Interviewer: What is the target, and where does the binder sit?

Designer: It is a response regulator receiver from Pedobacter. The site combines a helical face, bearing both acidic and nonpolar side chains, with neighbouring loops.

Interviewer: The target's sequence is: MGKEVFILEDDKDIGFILNHVLFEHGYQVSVYENLSDIRQGLDDHLPDLLLMDVRLPDGNGLDLCAELKSAEGDSLPILMMSADLDVHLNSICVADEFIAKPFDLNVILGKIEFHLRKAG

The starting minibinder, 76 residues long, is: MSEVERKVINKAGYLIRLFQLLKMYKDFAKEAKEAGESEELVRHAERMPRKFKKEIPRTQRELPELIEELIEELNQ

In silico complex, binder last:
């Protein structure tokens, strides 16, 4: 059984490409396009890693990140994707990583592998 | 660092990243097509260069304007 990754990404092209690339690298993948849908998925079960946008059509991914870190602590790696990393450098950051958008697919793969090995 | 200086650095970095990713997604789409990957994957991959091609000219126009602002700040 491969590690499971939830992806919260509202751009359908990016979501499809990430799903394909991670699946080919042995991950189980679920792609959610908004906060409401991923919250329902998280109610069912927790993945091994979350990859989430900061800005979604229905809210701020940082709020969900804070909730999950409060509940799960370090047991759930959360990687945030943001178009504006400078905004997040001066905040209380609970995410395990912030990744600049637009991003390199190989960079994303490397960071997912690193954080899953570190956790496990 | 001043706010204008930060904007210049961020915009320049963003422009460089757009060119790098334009090349990466063009290569990804080409390789997927040549490997016989699904038509759906190829379609999604081929749409990515379009996003960067739209953004690059706008960013290229904005950077000189920010540099002019920085030059004026430094001459005060």
């Amino acid at each position: 059984m491969g590690k499971e990754v939830f992806i919260l990404e509202d751009d359908k092209d990016i979501g499809f490409i990430l799903n394909h690339v991670l699946f080919e690298h042995g991950y189980q993948v679920s792609v959610y396009e908004n906060l409401s849908d991923i919250r329902q998925g998280l109610d069912d079960h927790l993945p091994d890693l979350l990859l989430m946008d900061v800005r979604l059509p229905d809210g701020n991914g940082l709020d969900l990140c804070a909730e999950l870190k409060s509940a799960e602590g370090d047991s759930l790696p959360i990687l945030m994707m943001s178009a504006d990393l400078d905004v997040h450098l001066n905040s209380i950051c609970v995410a395990d990583e912030f990744i600049a958008k637009p991003f390199d697919l190989n960079v994303i793969l490397g960071k997912i592998e690193f954080h899953l090995r570190k956790a496990g | 660092m001043s706010e204008v200086e930060r904007k210049v650095i961020n915009k320049a970095g963003y422009l460089i990243r757009l060119f790098q990713l334009l090349k990466m997604y063009k290569d990804f789409a080409k390789e997927a097509k040549e490997a016989g990957e699904s038509e759906e994957l190829v379609r999604h991959a081929e749409r990515m260069p379009r996003k960067f091609k739209k953004e690059i000219p706008r960013t290229q126009r904005e950077l000189p304007e920010l540099i002019e602002e920085l030059i004026e700040e430094l001459n005060q």

How are its mutants judged?

Designer: Each is compared with the baseline, the best design so far. All structures and outcomes here are computed, not measured.

Interviewer: On the binder's second helix, Leu41 touches target Phe16 and His20, while Arg47 forms a salt bridge with target Asp13. Suppose we change Leu41 to Ile and Arg47 to Glu. Is that an upgrade?

Designer: No, a large predicted downgrade, with no reliable binding arrangement. Glutamate probably repels Asp13, though isoleucine's branching could also suit the helix poorly.

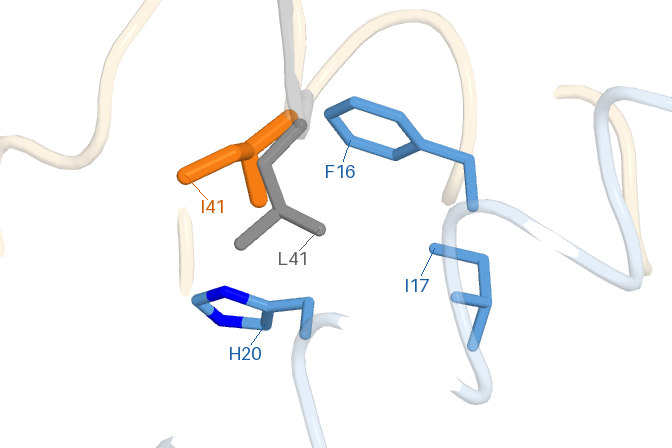
Leu41 to Ile, with the old side chain gray, the new one orange, and target Phe16, Ile17 and His20 blue. These views use one predicted model apiece and draw its polar contacts as dashes; the text goes by what most predictions agree on, which may be fewer bonds.

Interviewer: Binder His44 hydrogen-bonds to target Asp13 and rests against Phe16. Does His44 to Arg gain or lose affinity?

Designer: It gains predicted affinity and becomes the baseline. Arginine forms a salt bridge with target Asp13, keeps Phe16 and reaches Ile17. Its charged tip and long stem plausibly suit an acid beside a nonpolar patch.

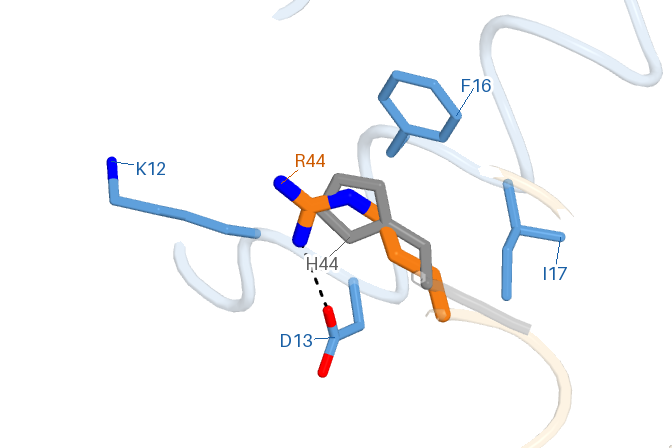
His44 to Arg, beside target Lys12, Asp13, Phe16 and Ile17.

Interviewer: Take that arginine and binder Phe52, which lies against target Pro102. Does Arg44 to Tyr with Phe52 to Leu improve binding?

Designer: No, predicted binding is much worse, and the binder's placement becomes uncertain. Removing the charge facing target Asp13 may contribute, but the two changes aren't separated here.

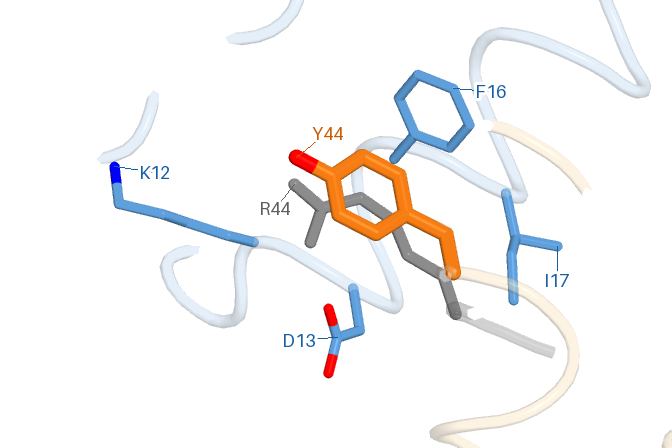
Arg44 to Tyr, beside target Lys12, Asp13, Phe16 and Ile17.

Interviewer: I only have budget for improvements. Binder Leu18 grazes target Pro102, the proline Phe52 covers. Does Leu18 to Phe with Phe52 to Ser qualify?

Designer: It doesn't; modelled binding falls sharply, and no convincing complex emerges. Small, polar serine may leave the proline uncovered, or the new phenylalanine may crowd its neighbours.

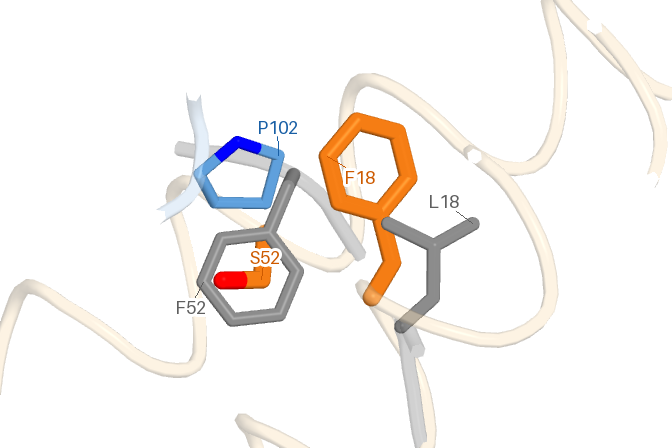
Leu18 to Phe and Phe52 to Ser, around target Pro102.

Interviewer: Suppose the only change at that proline contact is Phe52 to Leu. Would that be an upgrade?

Designer: No, a predicted downgrade. Leucine still meets target Pro102, but other contacts shift, and binder Tyr25 loses its hydrogen bond to the backbone of target Phe103. In this baseline, the smaller side chain may seat the binder differently.

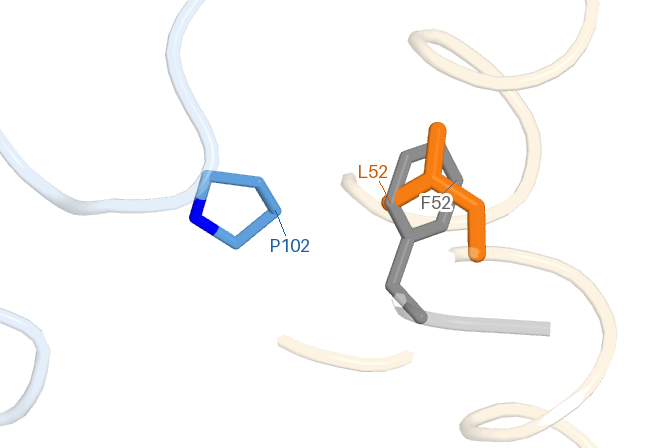
Phe52 to Leu, next to target Pro102.

Interviewer: Leu21, on the binder's first helix, contacts target Pro102, Phe103 and Asp104, while binder Arg47 pairs with target Asp13. Does Leu21 to Trp with Arg47 to Gln gain or lose affinity?

Designer: It is predicted to lose a great deal. Tryptophan retains only Pro102, and glutamine hardly reaches Asp13. Excess bulk against the target's loop and the missing salt bridge are both plausible causes.

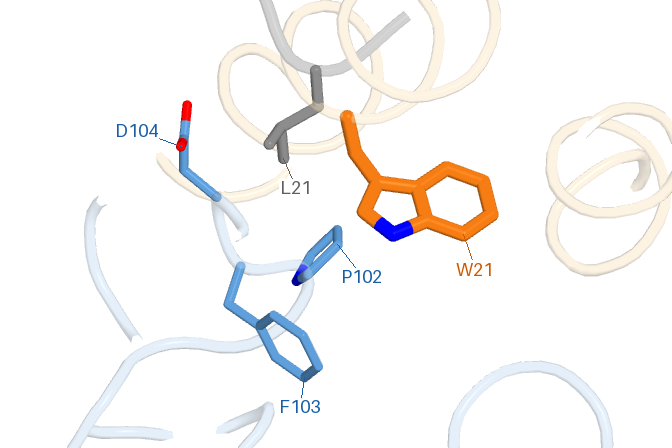
Leu21 to Trp, beside target Pro102, Phe103 and Asp104.

Interviewer: Binder Glu39 has no lasting contact with the target. Does Glu39 to Asp improve binding?

Designer: No, the prediction is roughly neutral, so the baseline stays. Aspartate keeps the charge and also makes no steady contact, which probably explains why.

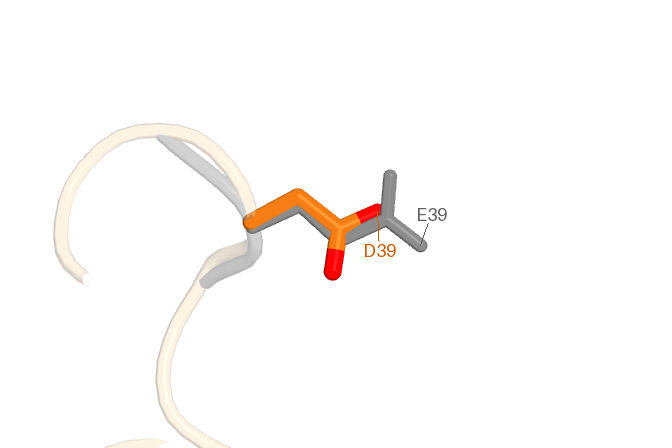
Glu39 to Asp, with no target residue close enough to draw.

Interviewer: Binder Glu40 touches target Phe16, and binder Arg44 spans target Asp13, Phe16 and Ile17. Does Glu40 to Asn with Arg44 to Tyr earn a place in my budget?

Designer: It doesn't; computed binding drops steeply. Both replacements touch the same target residues as before, but position 44 loses its salt bridge. Both mutants carrying Tyr44 fare badly, suggesting that packing alone is insufficient there, although neither isolates it.

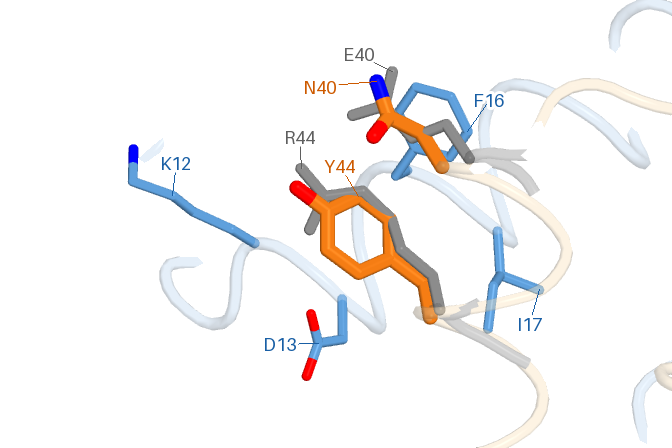
Arg44 to Tyr and Glu40 to Asn, with target Lys12, Asp13, Phe16 and Ile17.

Interviewer: Binder Glu5 has no regular target partner, while Leu21 lies across target Pro102, Phe103 and Asp104. Would Glu5 to Lys with Leu21 to Ala be an upgrade?

Designer: Yes, a predicted upgrade, and both changes enter the baseline. Alanine touches only Pro102, but binder Arg6 and Asn10 gain contacts with target Asp86, and binder Tyr14 with target Ala83. A smaller side chain may let the first helix settle better, or lysine may complement the site's acids from a distance.

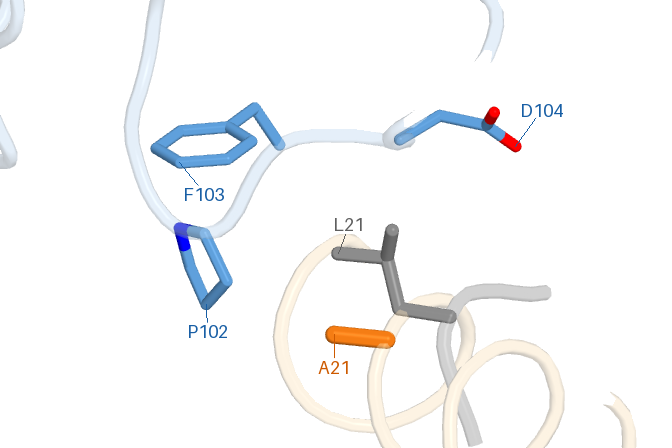
Leu21 to Ala, beside target Pro102, Phe103 and Asp104.

Interviewer: Binder Arg6 now leans on target Asp86. Does Arg6 to Gln gain or lose affinity?

Designer: It loses predicted affinity. Glutamine finds no steady partner, and the binder also loses Asn10's hydrogen bond to target Asp86 and Tyr14's contact with target Ala83. Although other contacts appear, the positive arginine seems to help hold this end of the helix in place.

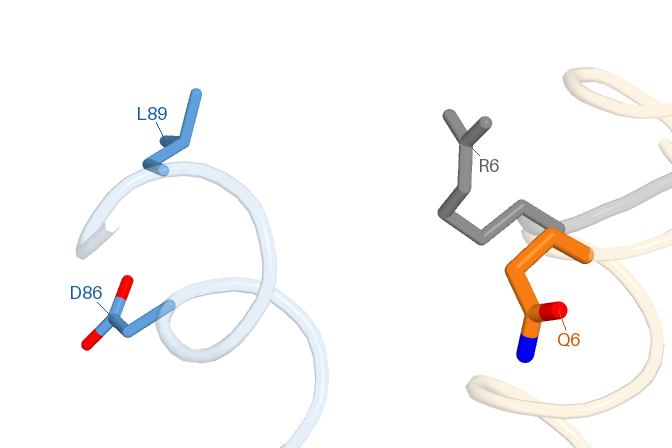
Arg6 to Gln, near target Asp86 and Leu89.

Interviewer: Binder Asn10 makes that hydrogen bond, and binder Lys54 has no stable target contact. Does Asn10 to Gln with Lys54 to Arg improve binding?

Designer: No, it makes modelled binding worse. Glutamine bonds to target Asp84 instead of Asp86, while the new arginine stays unengaged. The longer amide may be the poorer fit, though it isn't tested alone.

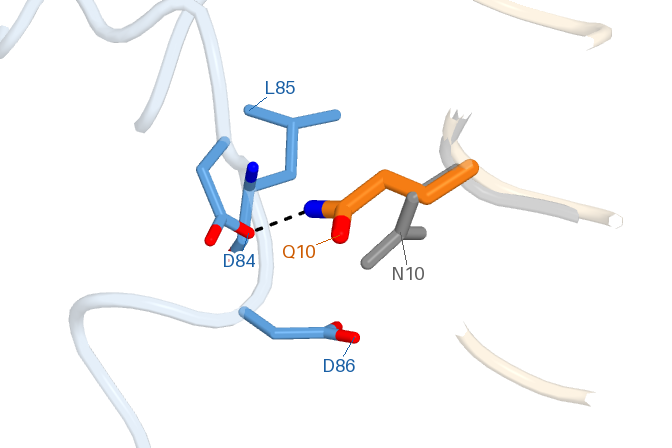
Asn10 to Gln, near target Asp84, Leu85 and Asp86.

Interviewer: In this baseline, binder Glu39 still lacks a target partner. Does Glu39 to Asp qualify for my budget here?

Designer: It doesn't; predicted binding is flat. The shorter acid again makes no lasting contact, so the target probably sees little difference.

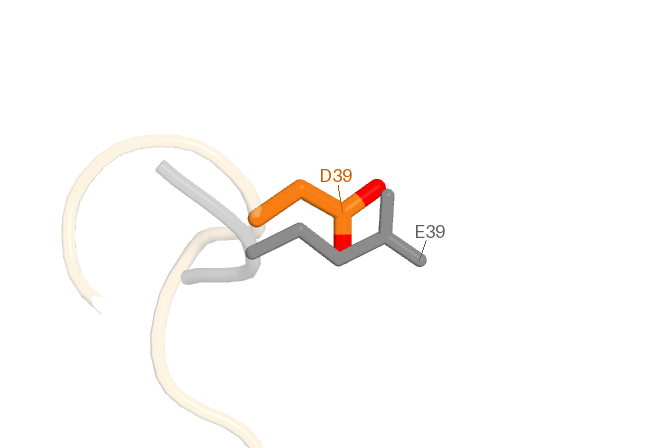
Glu39 to Asp, with no target residue within drawing range.

Interviewer: Binder Arg17 touches target Ala100 and Lys101, hydrogen-bonding to the latter's backbone. Binder Arg47 still pairs with target Asp13. Suppose we change Arg17 to Trp and Arg47 to Asn. An upgrade?

Designer: No, a large computed downgrade. Tryptophan meets target Ala100, Phe103 and Val107 and bonds to Pro102's backbone, while asparagine hydrogen-bonds to Asp13. But the salt bridge goes, and binder Arg6 and Tyr14 lose packing. The new contacts apparently cannot repay those losses.

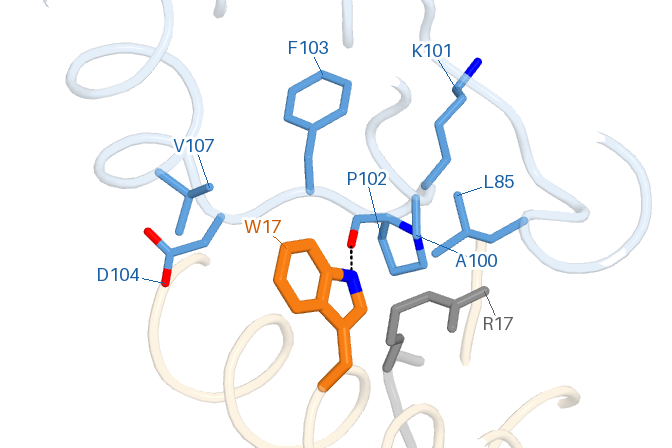
Arg17 to Trp, among target Leu85, Ala100 through Asp104, and Val107.

Interviewer: Consider the same Arg17 and binder Lys51, which forms salt bridges with target Asp11 and Asp13. Does Arg17 to Pro with Lys51 to Tyr gain or lose affinity?

Designer: It is expected to lose heavily, and the binder has no dependable placement. Proline probably disrupts the first helix, and tyrosine cannot supply lysine's charge. Either might be enough.

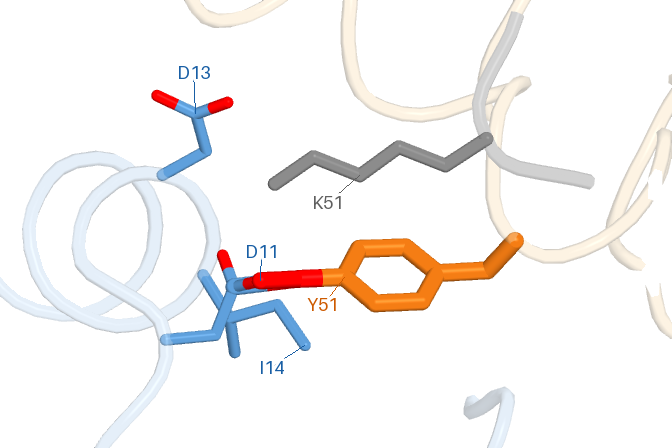
Lys51 to Tyr, near target Asp11, Asp13 and Ile14.

Interviewer: Binder Phe52 rests on target Pro102, while binder Pro64 makes no consistent target contact. Does Phe52 to Leu with Pro64 to Ala improve binding?

Designer: Yes, predicted binding improves, and both changes join the baseline. Leucine keeps the Pro102 contact, alanine stays off the target, and binder Tyr14 gains target Lys101. Replacing proline may steady the second helix. However, leucine alone hurts an earlier baseline, so the difference could reflect Ala64, the intervening changes, or both.

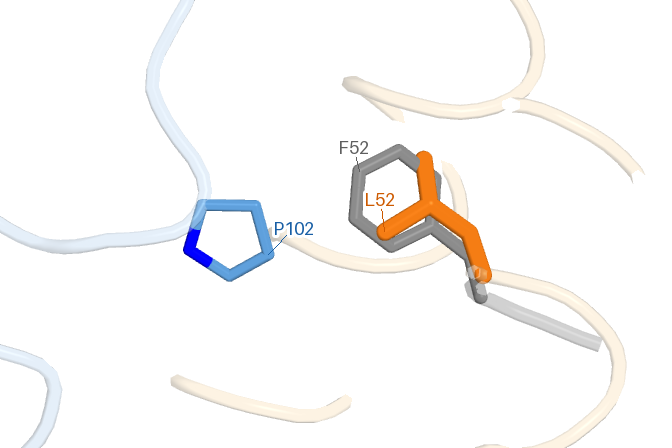
Phe52 to Leu, beside target Pro102.

Interviewer: Binder Met24 contacts target Asp104 and Leu105, and binder Phe28 nestles against target Ile17, Val21 and Leu105. Does Met24 to Arg with Phe28 to Asp make my budget?

Designer: It doesn't; predicted binding plunges, leaving no trustworthy arrangement. Both changes put charges against a largely nonpolar surface, where shedding their surrounding water is probably costly.

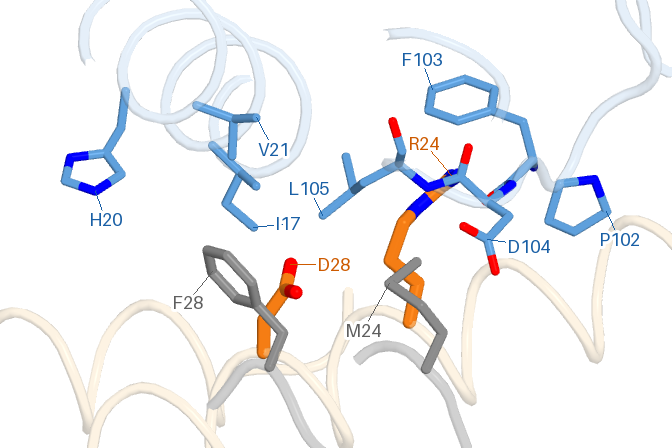
Phe28 to Asp and Met24 to Arg, laid onto the earlier design's pose, with target Ile17, His20, Val21 and Pro102 through Leu105.

Interviewer: Binder Arg44 now pairs with target Asp13 and touches Phe16, while binder Leu52 meets target Pro102. Would Arg44 to His with Leu52 to Ile be an upgrade?

Designer: No, the prediction is more of a wash, so the baseline stays. Histidine hydrogen-bonds to Asp13 and keeps Phe16, while isoleucine has no steady target contact. The contacts don't explain why arginine's earlier advantage fails to show here.

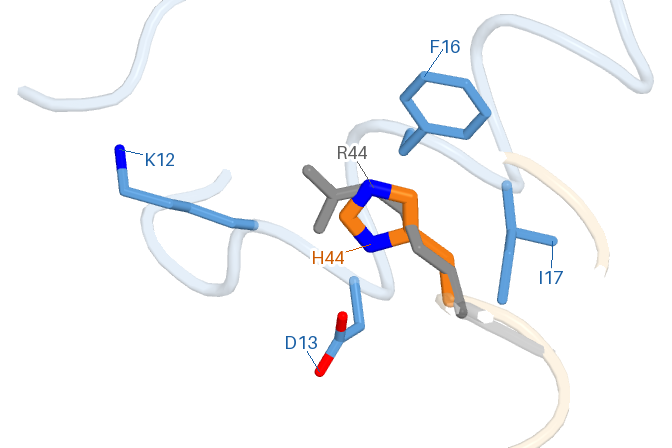
Arg44 to His, beside target Lys12, Asp13, Phe16 and Ile17.

Interviewer: Which design is best overall?

Designer: The one combining Glu5 to Lys, Leu21 to Ala, His44 to Arg, Phe52 to Leu and Pro64 to Ala. It is predicted to bind far better than the start, with a confidently modelled interface.

Its sequence is: MSEVKRKVINKAGYLIRLFQALKMYKDFAKEAKEAGESEELVRRAERMPRKLKKEIPRTQRELAELIEELIEELNQ

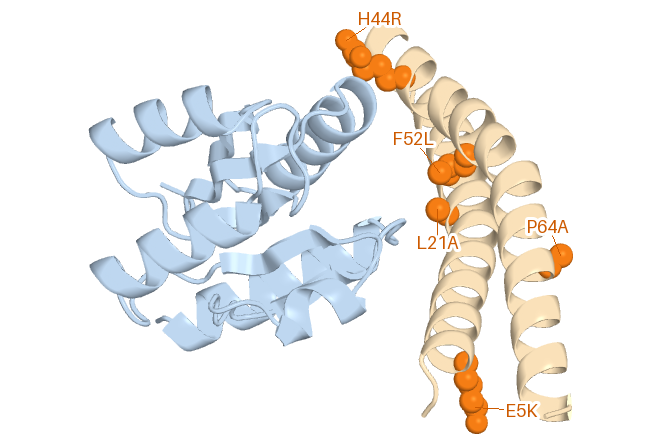
The final complex, with the target pale blue, the binder pale orange, and side chains that differ from the start as orange spheres.

Interviewer: So what does this target want from a binder?

Designer: The predictions favor positive side chains facing target Asp11 and Asp13, supplied by binder Arg44, Arg47 and Lys51, though histidine can serve at 44 in some settings. At target Asp86, they favor binder Arg6 and the short amide of Asn10.

They also favor nonpolar cover for the target's helical face and Leu105, from binder Met24, Tyr25, Phe28, Leu41 and Met48. Around the target's Pro102 loop, the preferred binder has Tyr14, Leu18, a backbone hydrogen bond from Arg17, a small residue at 21 and a hydrophobic one at 52, whose best size depends on context.

The predictions disfavor removing the positive charges at binder positions 6, 17, 47 and 51, adding charges at 24 and 28, bulk at 18 or 21, tyrosine at 44, serine at 52, and proline within the helices. Most of those warnings come from paired changes, so they apply more firmly to the combinations than to any single residue.